A binder to the DUF523 domain-containing protein from bacteria faces a mixed chemical problem. The site combines small and aliphatic side chains, which offer nonpolar contact, with exposed loop backbone and charged groups, which need polar partners or water. Here a nanobody is varied against it. All structures and binding effects are predictions from the assessment of modelled interfaces, not measurements.

Target: MALPPILVSACLVGLCSRYDGVCRPSTVCLDALRGLAWVPCCPEQLGGLPTPRLAADIDGGDGEAVLAGAARIIAKDGADVTASFLRGAEECGKIAAMLGARRAFLKARSPSCAVTGVIGVTAALLRRQGLTLDEF

Starting nanobody: DVQLQESGGGLVQAGGSLRLSCAASGSTSGLYMMGWWRQAPGKEREFVARILSGGGTLLADSVKGRFTISIDSAENTLALQMNRLKPEDTAVYYCFAEGSGRYWGQGTQVTVSS

Co-folded model of the target and the binder:
């Protein structure tokens, strides 16, 4: 029986999904994925945000607070992009559930994907769904 | 502007059930989250449950397995089904909605007697 695929932040595998549109694959992440099935996703693109887009960050808490409606996500120009981040997190959660994914490899220092420090919105949701999270 | 009207509160014995409703009216098309907070006497307002426009729900640990949140999108009506109520659930329950701003209802009292 094949192992369920690993969910991976799209930028780590070289998709040009970063807010600035730059393609920056992680060789450490790609090495960790060697021989494994995986599916890339970008929560911010799945939430309907363009590439490129203005950088955004969590205002008033962490990703758990955003999930509960206690914090917001604000772009550099002051635009409130909270709805897009929440939609993207939910879509990533759907992908994980449909594939039976048990693990996610997530991008560090991301308002969507960070695991350590201020946890990102998508990371918080996937952790609540029971996935084991690894940060790159 | 969004207006929120709660209903369904009241007095119930421990172990009983209540269903709260919250009707949303006004400029509701931009709302991406609706939910419930509650405030017991002498305590800070605390999160109870919320539902996102995509259907995803989150419930506080203290109510998981007992409360269910749902929305009737055709009628813009949020519901909170509360089962196996405990005296600790006694509080004013506030509907909230999030969109271009944050909106609150005026609250409905729930009293659970032992």
């Amino acid at each position: 029986m094949a192992l369920p695929p690993i969910l991976v932040s799209a930028c780590l595998v070289g998709l040009c999904s970063r807010y600035d549109g730059v393609c920056r694959p992680s060789t450490v992440c790609l090495d960790a994925l060697r021989g494994l099935a995986w599916v890339p996703c970008c929560p911010e693109q799945l939430g309907g945000l363009p590439t490129p887009r203005l950088a955004a960050d969590i205002d008033g808490g962490d990703g758990e607070a955003v999930l509960a409606g206690a914090a917001r996500i604000i772009a550099k120009d002051g635009a409130d992009v909270t709805a897009s981040f929440l939609r993207g997190a939910e879509e990533c959660g759907k992908i994980a559930a449909m594939l039976g994914a048990r693990r996610a490899f997530l991008k560090a220092r991301s308002p969507s994907c960070a695991v350590t420090g201020v946890i990102g919105v998508t990371a918080a949701l996937l952790r609540r769904q029971g996935l084991t999270l690894d940060e790159f | 502007d969004v207006q929120l009207q709660e209903s369904g509160g009241g007095l119930v014995q421990a172990g009983g059930s209540l269903r709260l409703s919250c009707a949303a009216s006004g400029s509701t098309s931009g709302l991406y989250m609706m939910g419930w907070w509650r405030q017991a006497p002498g305590k800070e307002r605390e999160f109870v449950a919320r539902i996102l426009s995509g259907g995803g729900t989150l419930l506080a640990d203290s109510v998981k397995g007992r409360f269910t949140i749902s929305i009737d999108s055709a009628e813009n009506t949020l519901a909170l089904q509360m089962n196996r109520l405990k005296p600790e659930d006694t509080a004013v329950y506030y509907c909230f909605a999030e969109g271009s701003g944050r909106y609150w209802g005026q609250g409905t009292q729930v009293t659970v007697s032992s």

Numbering is sequential along each chain. The target presents helical residues L67, A68, T82, A83, L86, E90 and R128, loop residues G69, A70 and D80, and R72 on a strand. Each variant is made from, and compared with, the best design so far, called the incumbent. Edited residues always belong to the binder.

## M34R/G101R

M34 in CDR1 has no lasting target contact, and G101 in CDR3 only grazes target R72. When M34R/G101R is examined, predicted binding is essentially unaffected, and the starting design remains the incumbent. The arginines engage the target no more than their predecessors, which probably explains the indifference.

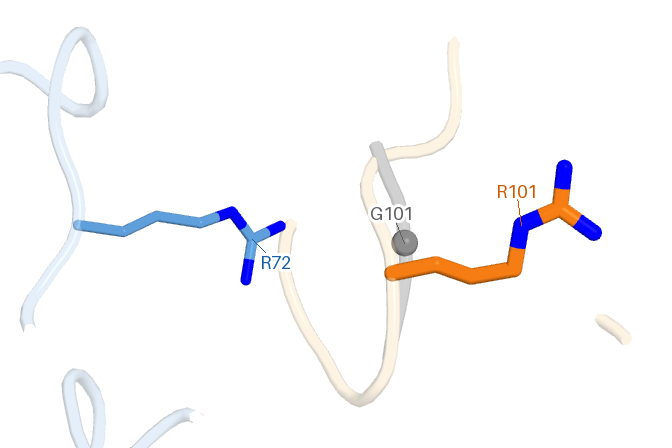
G101R beside target R72, with the old residue gray, the new side chain orange and the target blue. Here and below, any dashes link polar atoms that lie close in one sampled model; a bond that most other predictions lack is treated as absent in the text.

## L58V/E98L

L58 in CDR2 rests against target L67, A68 and R128, while E98 in CDR3 forms a salt bridge with target R72. For the L58V/E98L variant, the predicted affinity declines steeply. No reliable pose emerges. The shorter valine, branched next to the backbone, may fit its patch poorly, but either edit could be responsible.

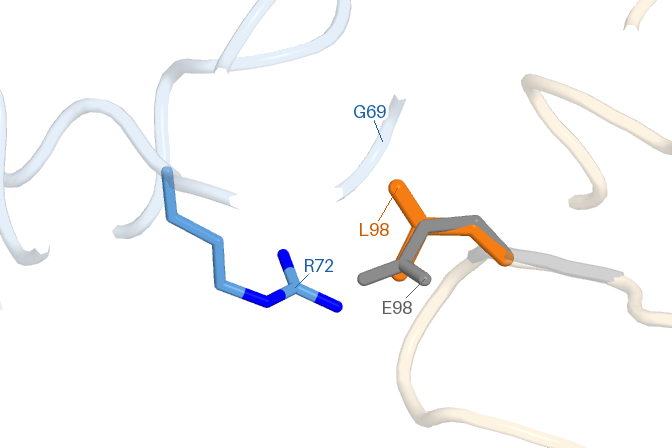
E98L near target G69 and R72, laid onto the incumbent's pose.

## L58W/E98M

The same residues, L58 on the target's helical patch and E98 paired with target R72, become tryptophan and methionine. Predicted affinity goes up, and this variant becomes the incumbent. W58 keeps the leucine's partners, while M98 lies against target G69 and R72. The salt bridge is evidently dispensable here, perhaps because flexible methionine can follow the loop and the arginine's aliphatic stem.

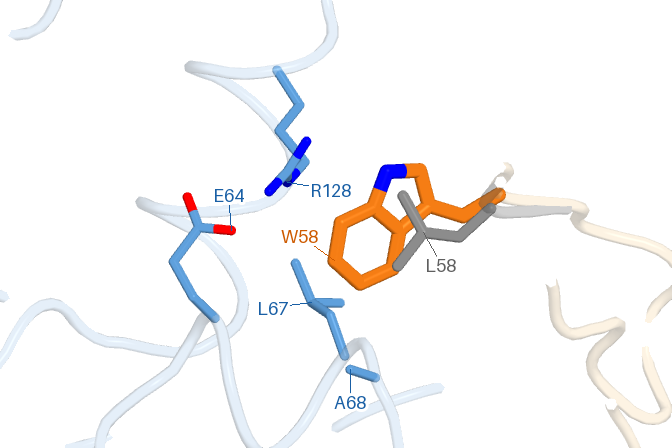
L58W among target E64, L67, A68 and R128.

## L59Y/R102K

L59 in CDR2 has no regular partner; R102 in CDR3 hydrogen-bonds to the backbone of target G69 and touches A70. With L59Y/R102K, modelled binding gets better, and both edits are carried forward.

K102 keeps the G69 bond without the A70 contact, and the backbone of Y59 bonds to target R128. Binder D61 gains a salt bridge to R128 and W58 reaches target L125, while binder M33 leaves target A68 and binder G56 loses a backbone bond to target E90. Closer engagement around R128 may underlie the gain, though neither edit is isolated.

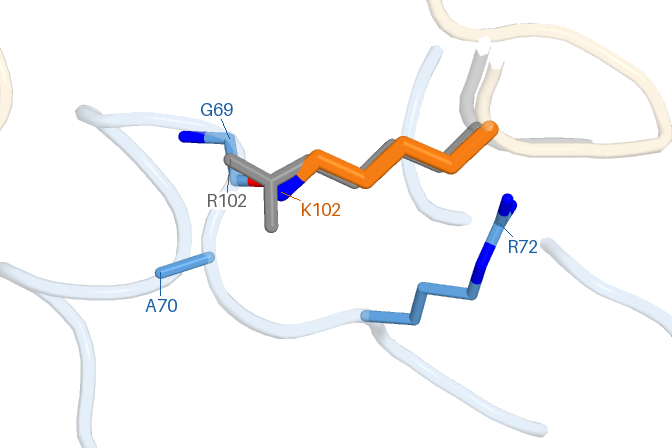
R102K beside target G69, A70 and R72.

## Y32D/G99Y

Y32 in CDR1 covers target T82, A83 and L86 and hydrogen-bonds to R72, which the backbone of G99 in CDR3 also bonds. The predicted affinity of Y32D/G99Y, set against the incumbent, comes out far behind. The model finds no convincing placement. Aspartate puts charge on a largely nonpolar patch, and tyrosine may crowd the CDR3 loop.

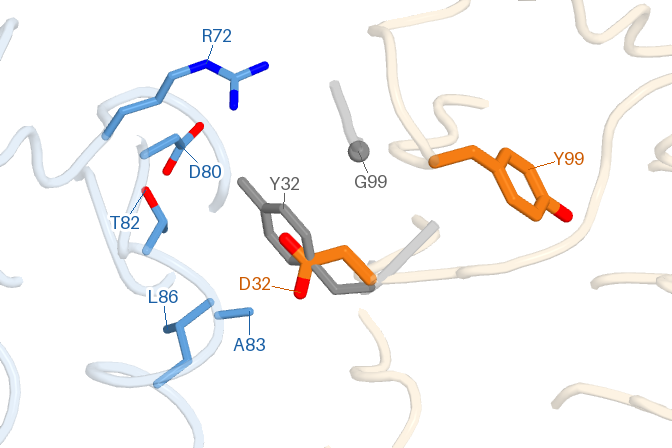
Y32D/G99Y laid onto the incumbent's pose, near target R72, D80, T82, A83 and L86.

## M33V/Y59W

M33 in CDR1 touches target G69, and Y59 bonds through its backbone to target R128. If we introduce M33V/Y59W, the prediction is much looser binding. The pose becomes uncertain. Valine may lack the reach of methionine, or the larger indole may disturb CDR2.

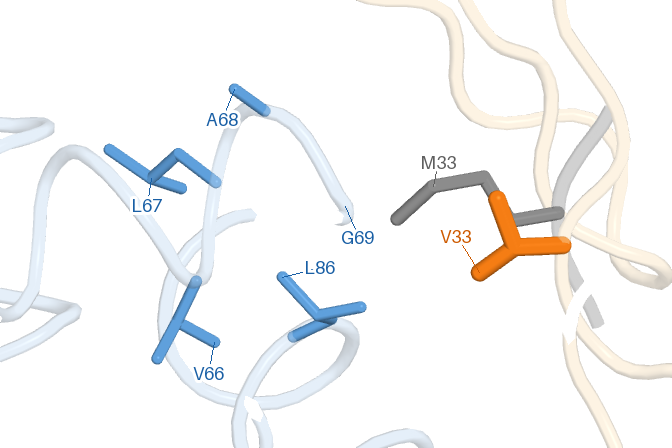
M33V near target V66, L67, A68, G69 and L86.

## L52I/W58L

In CDR2, L52 meets target L86 and E90, and W58 meets target L67, L125 and R128. Here L52I/W58L is examined, restoring the original leucine at 58. Predicted binding is enhanced, and the variant takes over as incumbent.

I52 touches L86 alone, L58 retains L67 and R128, and binder M33 now reaches L86, while binder D61 loses its salt bridge. Better nonpolar fit around L86 may outweigh the lost contacts. The result also suggests that methionine at 98, more than tryptophan at 58, supplied the earlier gain.

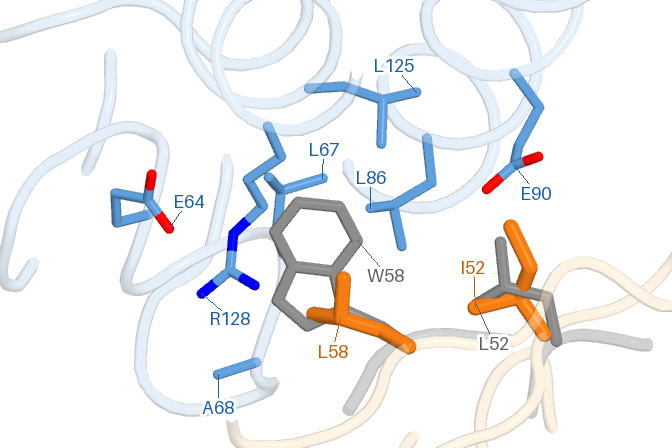
L52I/W58L with target L67, L86, E90, L125 and R128 among the surrounding residues.

## Y59I/G99Q

Y59 now only brushes target R128, and the G99 backbone bonds to target R72. For Y59I/G99Q, the computed affinity declines. I59 has no sustained contact, and although Q99 keeps the backbone bond, binder Y32 loses its own bond to R72. A side chain at 99 may unsettle the arrangement around that arginine.

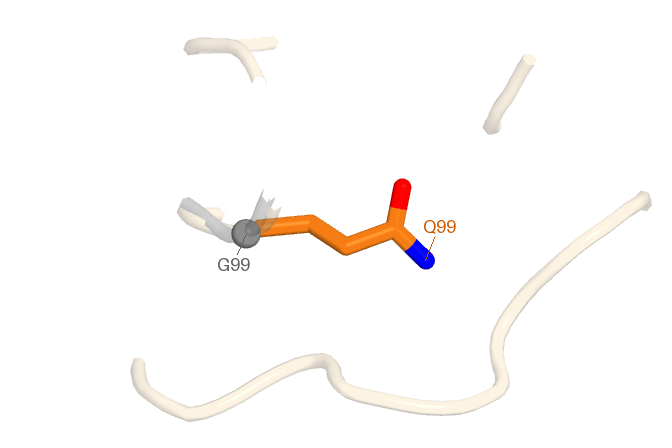
G99Q, with no target residue close enough to be drawn.

## R50H/G101P

R50 in CDR2 hydrogen-bonds to the backbone of target L67, and the G101 backbone bonds to target R72. Predicted affinity for R50H/G101P goes down sharply. H50 keeps the bond and also leans on L67, and binder W37 gains target A68, but P101 hardly reaches R72. Proline lacks an amide hydrogen and restricts the backbone, so it may distort CDR3, although the histidine could also contribute.

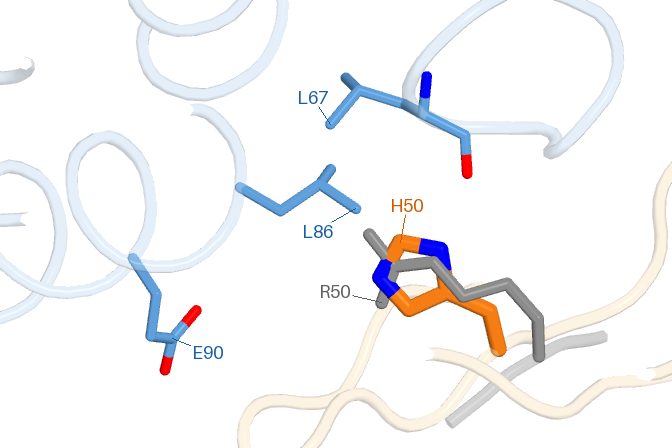
R50H near target L67, L86 and E90.

## Y32I/G101S

Y32 spans target T82, A83 and L86, and shares target R72 with G101 as a hydrogen-bond partner. When it comes to Y32I/G101S, modelled binding stays about where it was, and the incumbent is kept.

I32 holds T82 and A83, and neither new residue bonds to R72. Binder M33 trades target L86 for A68, and the Y59 backbone again bonds to target R128. A sizeable nonpolar side chain apparently suffices at 32 when contacts elsewhere compensate.

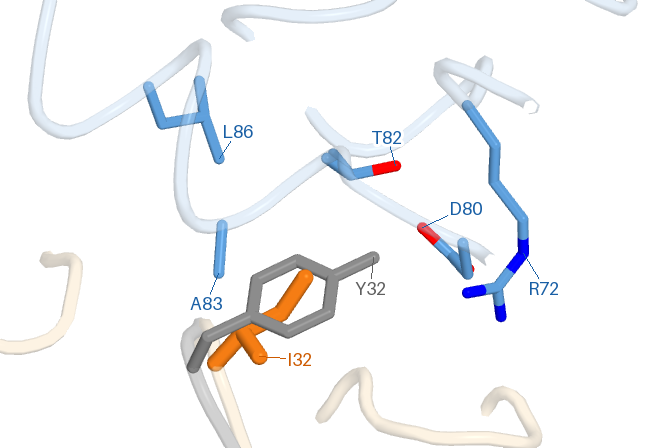
Y32I facing target R72, D80, T82, A83 and L86.

## Y32R/G101I

The same R72 partners, Y32 and G101, become arginine and isoleucine. In predicted affinity, this variant comes out well behind the incumbent, by a large margin. No dependable complex is found. Arginine at 32 would bring positive charge near target R72, and isoleucine may restrict the loop at 101.

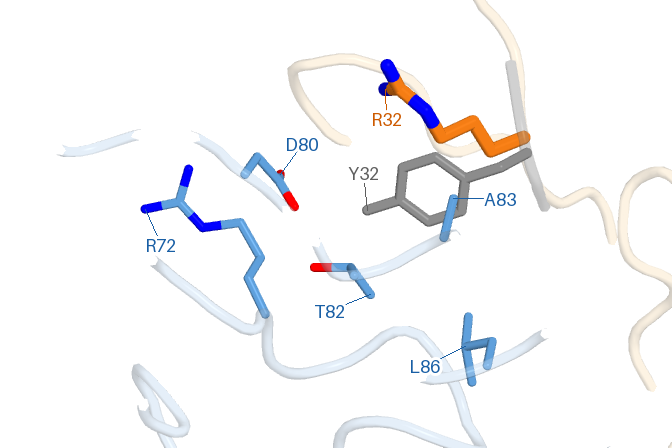
Y32R near target R72, D80, T82, A83 and L86.

## Y32V/G56L

Y32 covers the patch around target A83, while G56 in CDR2 lies at the fringe of target E90. Introducing Y32V/G56L gives far looser predicted binding. The nanobody finds no settled position. Valine may be too small for the patch, but since the similar isoleucine is tolerated, losing the flexible glycine is also a plausible cause.

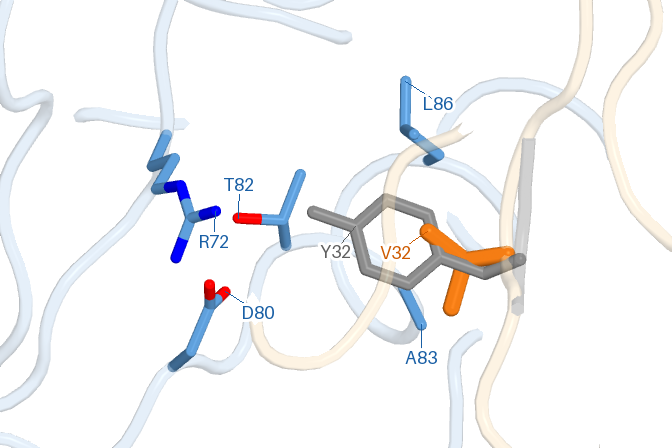
Y32V opposite target R72, D80, T82, A83 and L86.

## Y32T/K102N

Y32 links target R72 to the helix bearing L86, and K102 bonds to the backbone of target G69. When Y32T/K102N is examined, predicted binding is greatly diminished. The model offers no trustworthy pose. Both replacements are shorter: threonine supplies little nonpolar surface, and asparagine may fall short of G69.

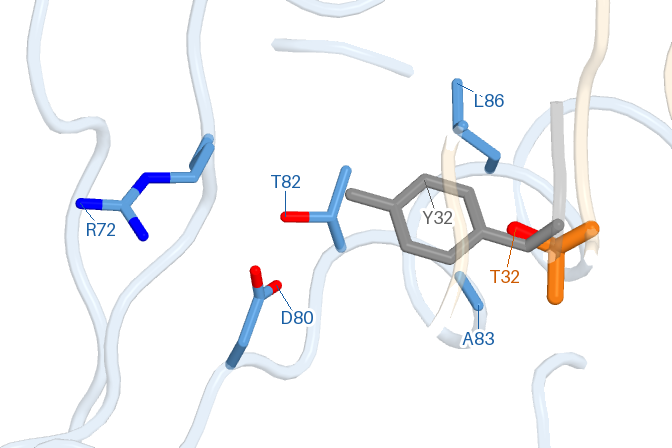
Y32T with target R72, D80, T82, A83 and L86.

## Y32E/Y59Q

Y32 lies over target T82, A83 and L86, and Y59 skims target R128. For Y32E/Y59Q, the expected affinity declines heavily. The binding geometry is left unresolved. Glutamate might in principle pair with target R72, but it would also sit near target D80 and the nonpolar patch; the glutamine's share cannot be separated.

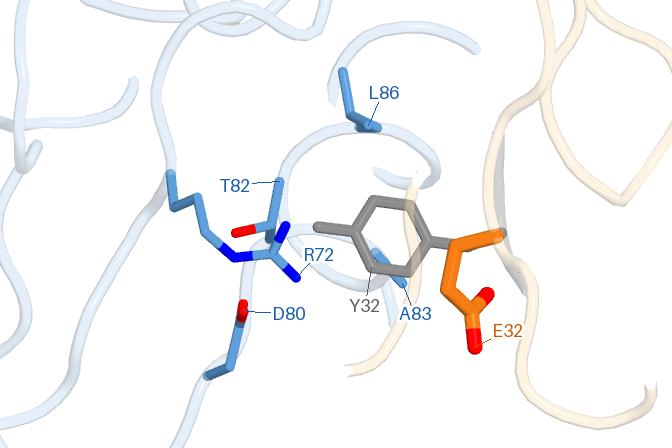
Y32E beside target R72, D80, T82, A83 and L86.

## L58I/G99R

L58 contacts target L67 and R128, and the G99 backbone bonds to target R72. Predicted affinity for L58I/G99R goes down markedly. I58 adds target L125, and the backbones of binder Y59 and S100 bond to target R128 and R72, respectively. However, R99 only skirts target D80, and neither it nor binder Y32 bonds to R72. Extra positive charge may disrupt that cluster, though the contacts alone do not explain so large a loss.

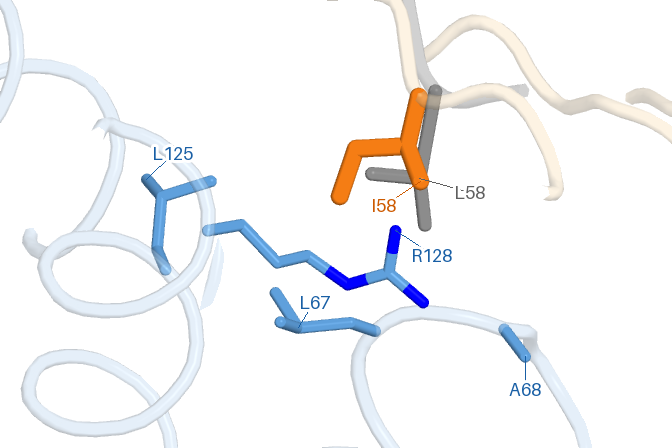
L58I among target L67, A68, L125 and R128.

## The resulting design

The best design is the incumbent established by L52I/W58L. It differs from the start by L52I/L59Y/E98M/R102K and is predicted to bind far better, with moderate confidence in its modelled interface.

Final nanobody: DVQLQESGGGLVQAGGSLRLSCAASGSTSGLYMMGWWRQAPGKEREFVARIISGGGTLYADSVKGRFTISIDSAENTLALQMNRLKPEDTAVYYCFAMGSGKYWGQGTQVTVSS

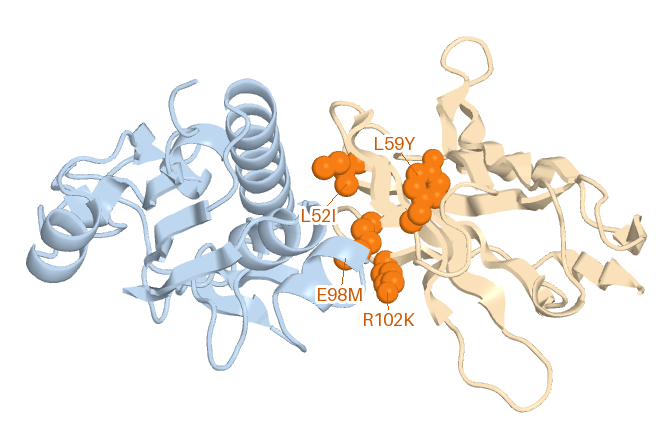
The final complex, with the target pale blue, the binder pale orange and the side chains that differ from the start as orange spheres.

## What the target asks of a binder

The predictions favor nonpolar cover for the target's helices. Binder position 32 suits tyrosine, or possibly isoleucine, over target T82 and A83. Binder M33 and I52 meet target L86, binder L58 meets target L67 and R128, and framework W37 and F47 touch target A70 and A68.

They also favor long polar side chains, binder R50 and K102, reaching the backbone of target L67 and G69. Target R72 is well served without a counter-charge, by binder M98 alongside it and hydrogen bonds from binder Y32, G99 and G101. Tyrosine is the preferred residue at 59.

Because the edits come in pairs, the cautions are inferences. The predictions discourage charged or small residues at binder position 32, valine or isoleucine at 58, replacing the glycine at 99, and proline or isoleucine at 101. Added contacts alone do not assure stronger predicted binding.